# Designing a minibinder for a YcgL domain protein

The target is the YcgL domain-containing protein OPDIPICF_02519, from a BD1-7 clade bacterium.

Target sequence: MKKDMNSKLLCSVYRSASREGMYLYVKTSDELSKVPDALISLLGQPELVMKFLVVPEKSVARVTGQAVMDAIEEKGFYLQMPLVEDDDMADIAQKNSKLNKLA

Starting binder sequence: SEEEELKSFKQNIESIGKNKNLSEKEKQYNYLVLFQAILDSPYEFKKEIIKQFKKYAPDFYKKLVKDFSGNEELRKIFEELQ

A model of the two together, with the target as the first chain:
């Protein structure tokens, strides 16, 4: 019963025109309606990149899907901070390529 | 459903590749987000999505092969898709 009610959330992912590497996740049905005007101004002209089904147990970059869903439930959006350096992307890729070695 | 998930991933991969406003770095990031979402998926579903990366995002696919061949399951998929 409980498992069927909230295991997935369809999200729209917007890129920031002003802050490369910063992304805004929102519930697709809300679009940007729950995002504060000050944040919209900071991000510039947010552009829709994709629609993406967030699942609690799967990773979204460096955070869990649950963390994204919790932020959206609480605030109406999740703001992905930019990766610090290019090697953050490579590090994520390498960690996922070595999962079976850690077992 | 699995069919709807597959269609959604294919549409995302194509849309990212066609987006003129995304730098190559940004495309790679968004592709990585999608790839992470399917890493613990059933083998055949994972293989099909990786096939879509090979077809529609060949530069990202090359990076997957280069960086992820240390994973035994993924290496097997890459070999099957060659």
């Amino acid at each position: 019963m409980k498992k069927d009610m909230n295991s997935k959330l369809l999200c729209s992912v917007y890129r920031s025109a002003s802050r490369e590497g910063m992304y805004l996740y929102v519930k697709t049905s809300d679009e940007l309606s729950k995002v504060p005007d000050a944040l919209i101004s900071l991000l510039g002209q947010p552009e829709l990149v994709m629609k993406f089904l967030v699942v609690p147990e799967k990773s979204v970059a460096r955070v869990t899907g649950q963390a994204v869903m919790d932020a959206i439930e609480e605030k109406g959006f999740y703001l992905q901070m930019p990766l610090v350096e290019d090697d953050d992307m490579a590090d994520i890729a390498q960690k996922n390529s070595k999962l079976n070695k850690l077992a | 459903s699995e069919e709807e998930e597959l269609k959604s991933f294919k549409q995302n991969i194509e849309s990212i590749g066609k987006n003129k406003n995304l730098s190559e770095k940004e495309k790679q990031y968004n592709y990585l987000v999608l790839f992470q979402a399917i890493l613990d998926s059933p083998y055949e579903f994972k293989k099909e999505i990786i096939k879509q990366f090979k077809k529609y995002a060949p530069d990202f696919y090359k990076k997957l092969v280069k960086d992820f061949s240390g994973n035994e399951e993924l290496r097997k998929i890459f070999e099957e898709l060659q």

All structures and binding outcomes here are computational predictions, and none has been measured.

## The binder's helix 2 and its loops

The first variant combines V33F and N71S. Predicted verdict: a loss. It enlarges a hydrophobic side chain in helix 2 and shortens a polar one in a loop. Neither it nor the starting design docks reliably, so contacts cannot explain the result, and the start remains the running best.

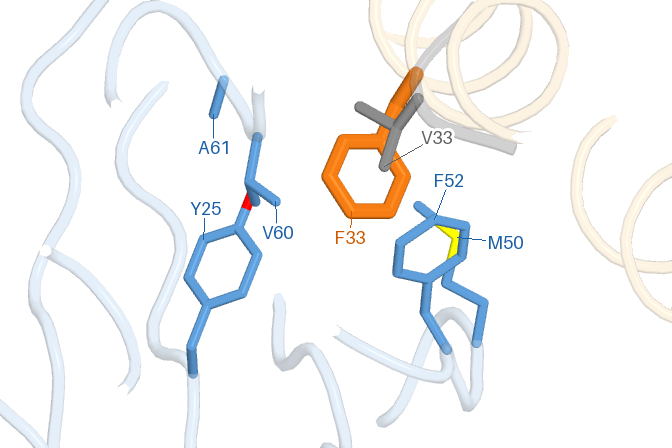
V33F near target M50, F52 and V60, with the old side chain in gray, the new one in orange and target residues in blue. Dashes in these pictures mark polar contacts in a single prediction; a bond that most other predictions lack is treated as absent in the text.

As far as predicted binding goes, D40S is detrimental. Serine removes a negative charge from a binder loop, but with the placement still uncertain, no partner can be assigned to that charge. D40 stays.

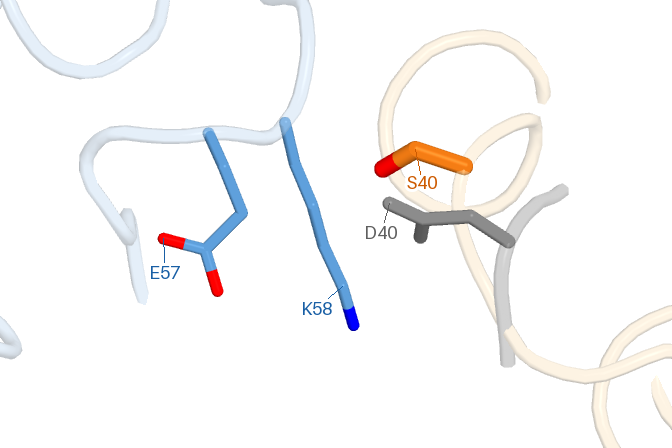
D40S beside target E57 and K58.

Putting L34I into the binder should leave binding about the same. Isoleucine matches leucine in size and hydrophobic character but branches closer to the backbone. The docking remains unresolved, and L34 is kept.

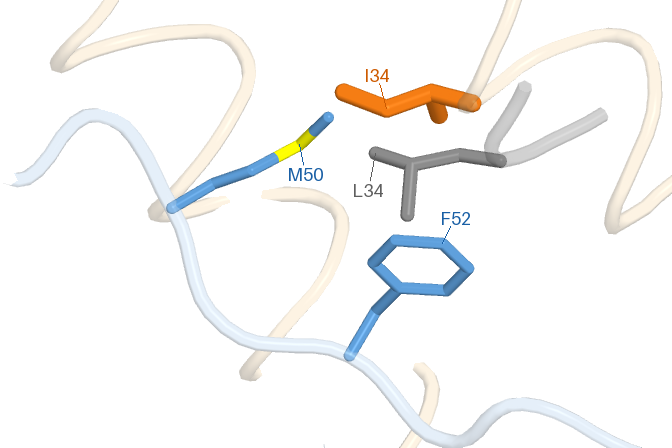
L34I with target M50 and F52.

Relative to the running best, A37I makes the predicted interaction weaker. Isoleucine is bulkier than alanine and less favorable in a helix. Either property could matter, but there are no dependable contacts to judge by, and the replacement is dropped.

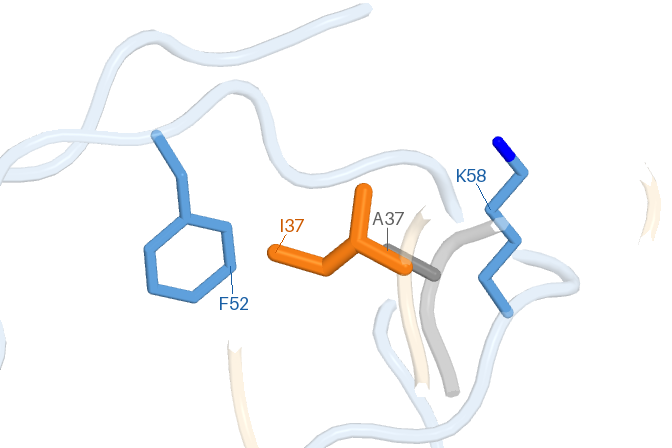
A37I with target F52 and K58.

The next variant carries E26Q. Predicted verdict: a loss. Glutamine keeps the shape of glutamate without its charge, which hints that an acid is useful at this point in helix 2, although neither design settles on the target. E26 stays.

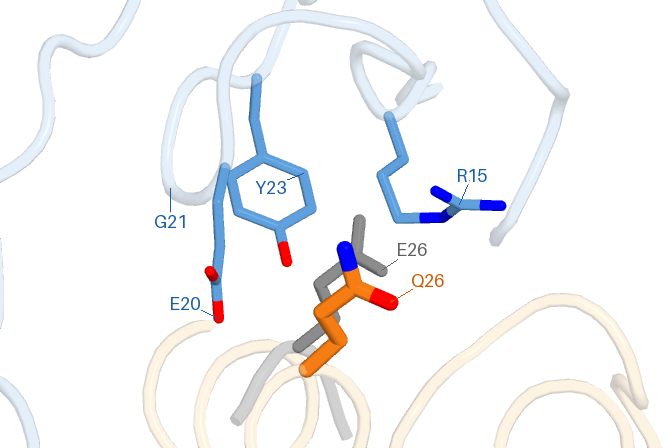
E26Q among target R15, E20 and Y23.

## Helix 4 and the edges of the interface

For binding the target, F60Y with D67Y is predicted to be strongly beneficial, and this variant becomes the running best. The binder now has a well-defined placement, with both new helix 4 tyrosines against a target helix: Y60 rests on target M89, and Y67 on M89 and A90.

Aromatic rings offer broad surfaces to methionine and alanine, so they plausibly suit this patch better than a charged aspartate does. The replacements arrive together, however, and neither can take sole credit.

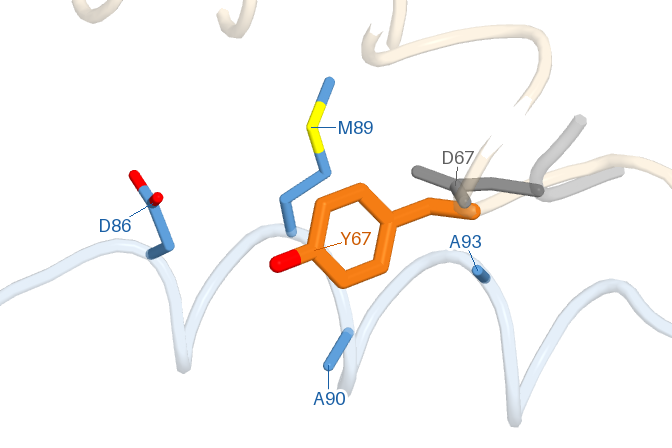
D67Y with target D86, M89, A90 and A93.

Adding S41D to the binder should make binding weaker, so S41 stays. The serine has no consistent partner, whereas the aspartate forms a salt bridge with target K58. But binder D40 loses its own bridge to that lysine, suggesting that the neighboring acids compete. Binder F68 and N71 also lose contacts with target I92 and N96, and new hydrogen bonds from binder N19 and N30 apparently do not compensate.

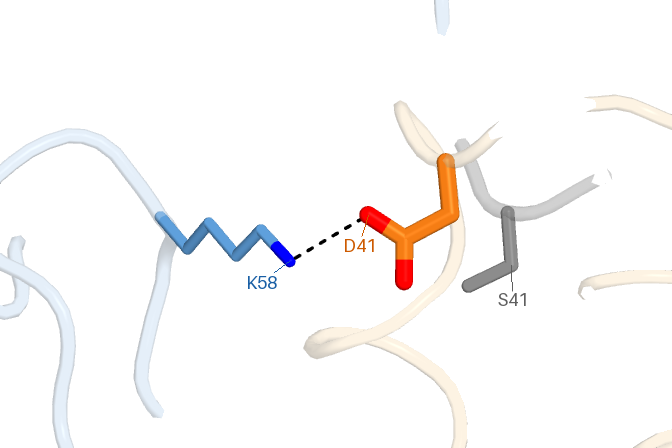
S41D beside target K58.

Relative to the running best, K7E, Q28N and Y60F together make the modelled interaction much weaker, and are discarded. Binder positions 7 and 28 have no stable target contact before or after, and phenylalanine at 60 still lies against target M89. The binder even gains hydrogen bonds to target Y23 and E47, so the contacts do not explain this loss.

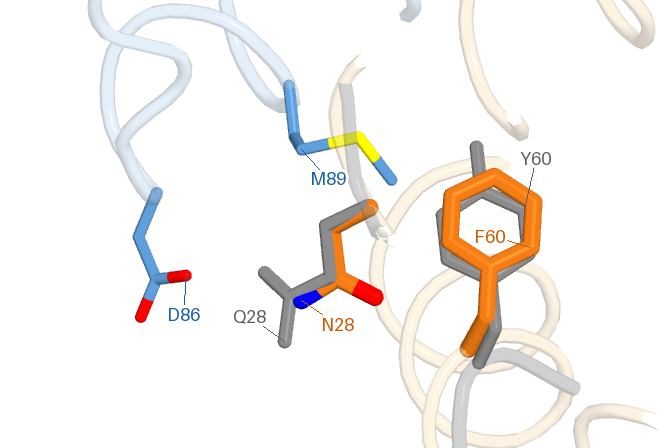
Q28N and Y60F, shown with target D86 and M89.

## Helix 2 and the target's strands

E26D, Q36M and R75N are tried together. Predicted verdict: a large loss, with no reliable docking left. In the running best, binder E26 forms a salt bridge with target R15, and binder Q36 hydrogen-bonds to the backbone of target A61, while binder R75 has no steady partner. The shorter aspartate may not reach as well, and methionine cannot reproduce the amide's hydrogen bonding. Either could contribute, and none of the three is kept.

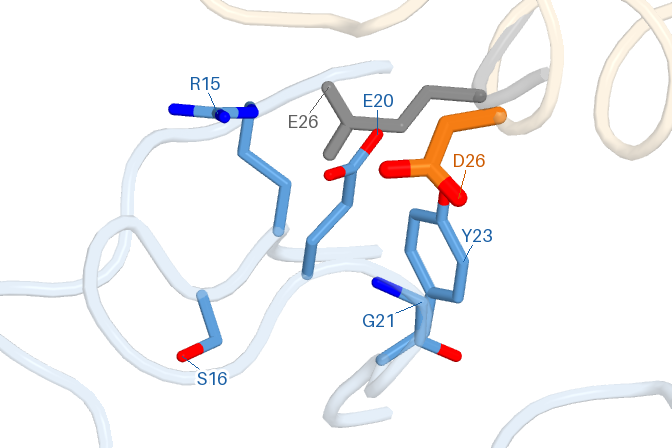
E26D, with the variant laid onto the earlier design's pose, near target R15, E20 and Y23.

As far as predicted binding goes, the combination of Y29I, V33Y and Q36V is severely detrimental. In the running best, binder Y29 lies against target Y23, Q80 and L83 and hydrogen-bonds to Y25, while binder V33 nestles among target M50, F52 and V60. The variant removes the hydrogen-bonding groups at 29 and 36 and may overfill the space at 33. It loses its defined placement and is set aside.

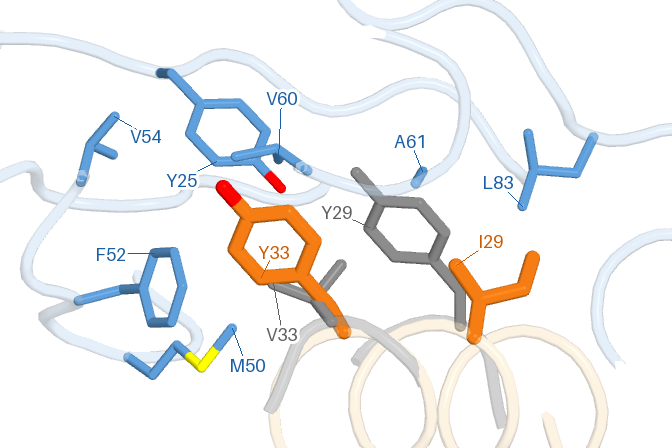
V33Y and Y29I, superimposed on the earlier design's pose, with target Y25, M50, F52, V60 and L83.

Adding K10H, N21K and N30L should make binding much tighter, and all three enter the running best. At binder loop position 21, a hydrogen bond to target E47 becomes a salt bridge. At 30, leucine touches target V49 and M50 as asparagine did, but a nonpolar side chain is probably the better match for those hydrophobic residues.

Position 10 makes no lasting target contact in either form. Elsewhere, binder Y29 gains packing against target Y25, and binder L22 leaves target V49. This variant does not separate the contributions of the three replacements.

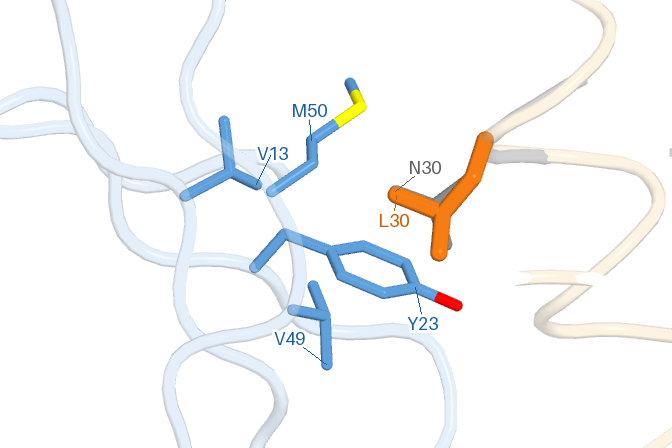
N30L with target V13, Y23, V49 and M50.

## Around target F52 and along the target's helix

Relative to the running best, L39Y makes the predicted interaction neither clearly stronger nor weaker. The loop leucine only grazes target N96, whereas tyrosine sits against it, but binder F68 loses its contact with target I92. The two effects may cancel, and L39 stays.

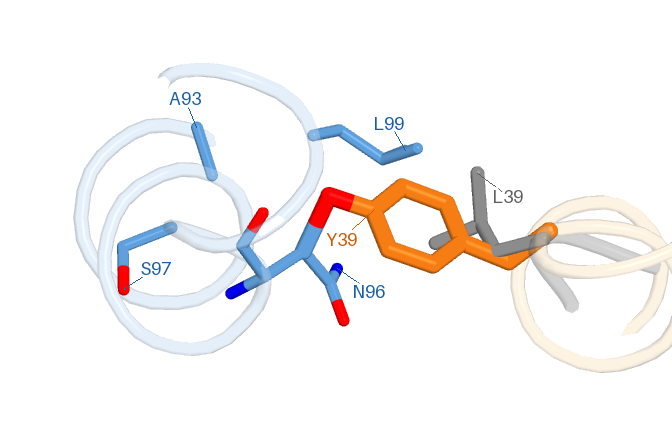
L39Y with target A93, N96, S97 and L99.

The next variant pairs N12A with A37P. Predicted verdict: a large loss. Binder N12, in helix 1, normally touches target M50 and hydrogen-bonds to the backbone of K51, which an alanine side chain cannot do. Binder A37 touches target F52 and bonds through its own backbone to target K58, and proline may distort that stretch of helix 2. The variant no longer docks convincingly and is dropped.

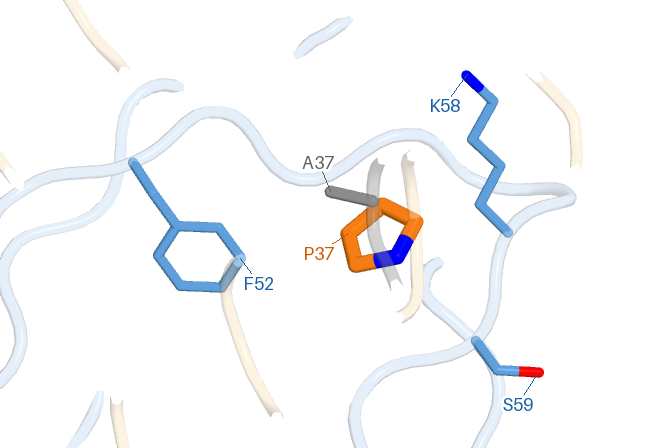
A37P with target F52, K58 and S59.

For binding the target, N12Q alone is predicted to be strongly detrimental, so N12 stays. Glutamine preserves both the contact with target M50 and the bond to the K51 backbone. Yet binder Y29, L34 and Q36 lose packing against target Y25, F52 and A61 respectively, while binder Y67 gains target A93. Perhaps the extra methylene keeps the local bond only by shifting the rest of the binder.

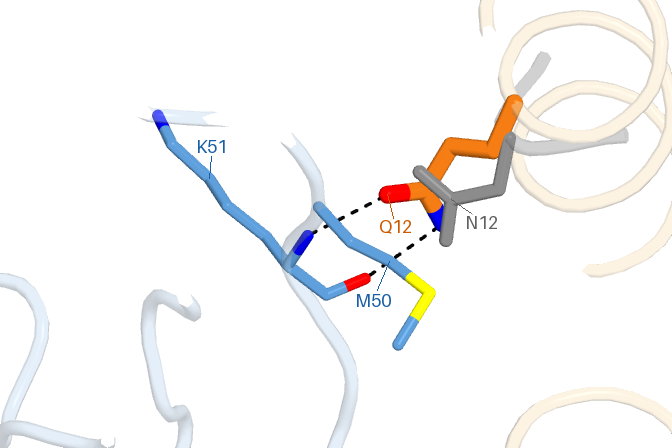
N12Q beside target M50 and K51.

Adding E26H, V33W and Q36S should make binding much weaker. Histidine gives up the negative charge that pairs with target R15, tryptophan puts a large ring system where valine fits, and serine may be too short to reach the backbone of target A61. With no trustworthy placement for the variant, these remain possibilities, and the running best is unchanged.

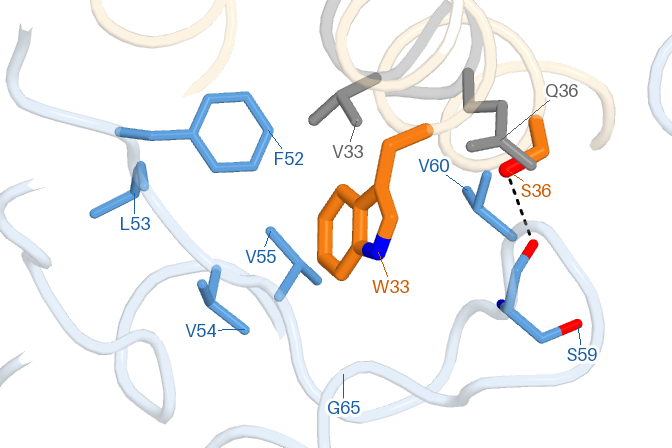
V33W and Q36S with target F52, V54, S59 and V60.

Relative to the running best, S23Y, L34Y and L39I make the computed interaction far weaker, and are not kept. Beforehand, binder S23 hydrogen-bonds to target E20, binder L34 rests on target M50 and F52, and binder L39 brushes target N96. The two tyrosines could crowd their sites, but the docking becomes too uncertain to identify a cause.

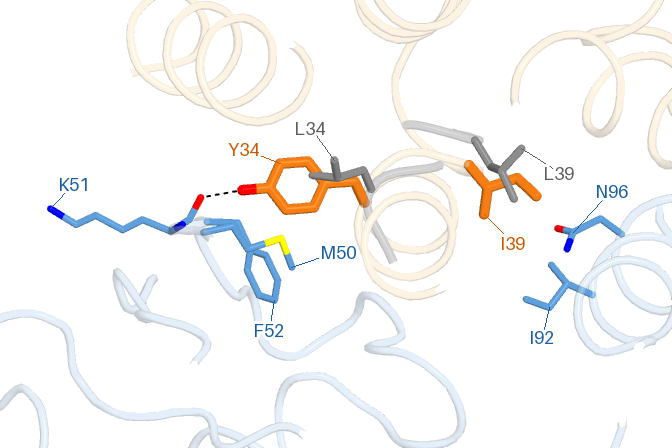
L34Y and L39I with target M50, F52, I92 and N96.

K21N, Y60F and Y67D restore three starting residues. Predicted verdict: a loss, so K21, Y60 and Y67 stay. The salt bridge to target E47 reverts to a hydrogen bond, and binder position 67 keeps target A90 but loses M89, which F60 still touches. Binder N12, Y29 and L34 also lose some packing, though new contacts appear elsewhere.

This variant differs from the start only by K10H and N30L, yet it has a defined placement. The helix 4 tyrosines therefore seem not to be the only way to anchor the binder.

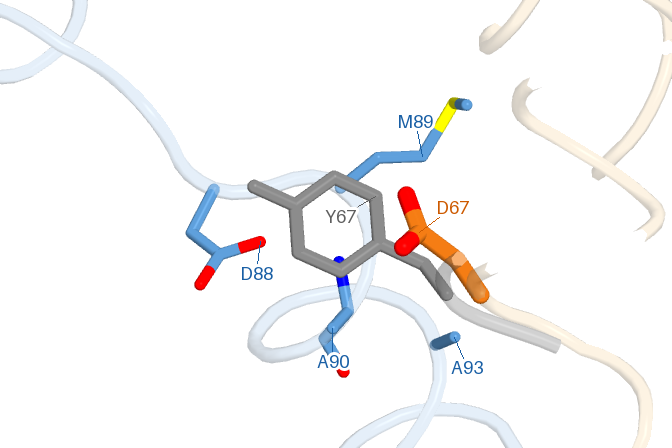
Y67D with target D88, M89, A90 and A93.

As far as predicted binding goes, A37Q is beneficial, and it joins the running best. Glutamine keeps alanine's contact with target F52 and its backbone bond to K58, and adds a hydrogen bond to the backbone of target S59. Its flexible stem and polar tip probably suit this boundary between a hydrophobic patch and a loop. Isoleucine, tried in the starting design, and proline offer no such tip.

Other contacts adjust as well. Binder Q36 gains a hydrogen bond to target N96, and binder L32 and Y67 reach target M89 and A93, while binder Y29, L34 and Q36 each give up some packing.

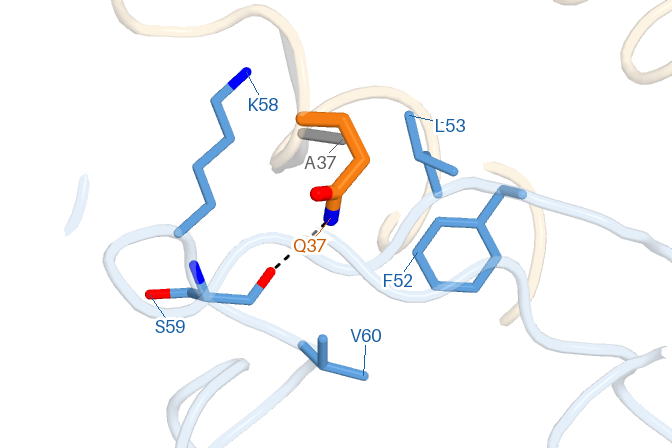
A37Q with target F52, K58, S59 and V60.

## The interface as a whole

The best design overall carries K10H, N21K, N30L, A37Q, F60Y and D67Y. It has a confidently modelled interface and is predicted to bind far better than the start.

Final binder sequence: SEEEELKSFHQNIESIGKNKKLSEKEKQYLYLVLFQQILDSPYEFKKEIIKQFKKYAPDYYKKLVKYFSGNEELRKIFEELQ

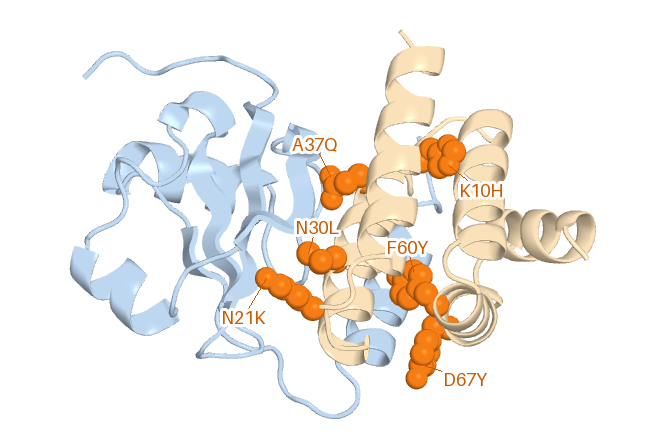
The final complex, with the target in pale blue, the binder in pale orange and side chains that differ from the start as orange spheres.

The predictions favor a helix 2 that presents aliphatic side chains, L30, V33 and L34, to the target patch formed by V49, M50, F52 and V60, with binder Y29 supplying a ring and hydrogen bonds alongside. On the target helix around M89, A90 and A93, they favor nonpolar and aromatic surface, supplied by binder L32, Y67 and F68. Binder Y60 is retained, but its own contribution is never isolated.

Around these patches, the favored designs use polar groups of suitable charge and reach: a positive residue at binder position 21 for target E47, and acids at 26 and 40 for target R15 and K58. Amides bond to the target backbone, with asparagine at binder position 12 and glutamine at 36 and 37.

The predictions argue against lengthening binder N12, neutralizing E26 or D40, adding a second acid at 41, or placing isoleucine at 37. They also disfavor aromatic bulk at 33 or 34, proline at 37 and loss of the amide at 36, although those warnings come only from variants with several replacements.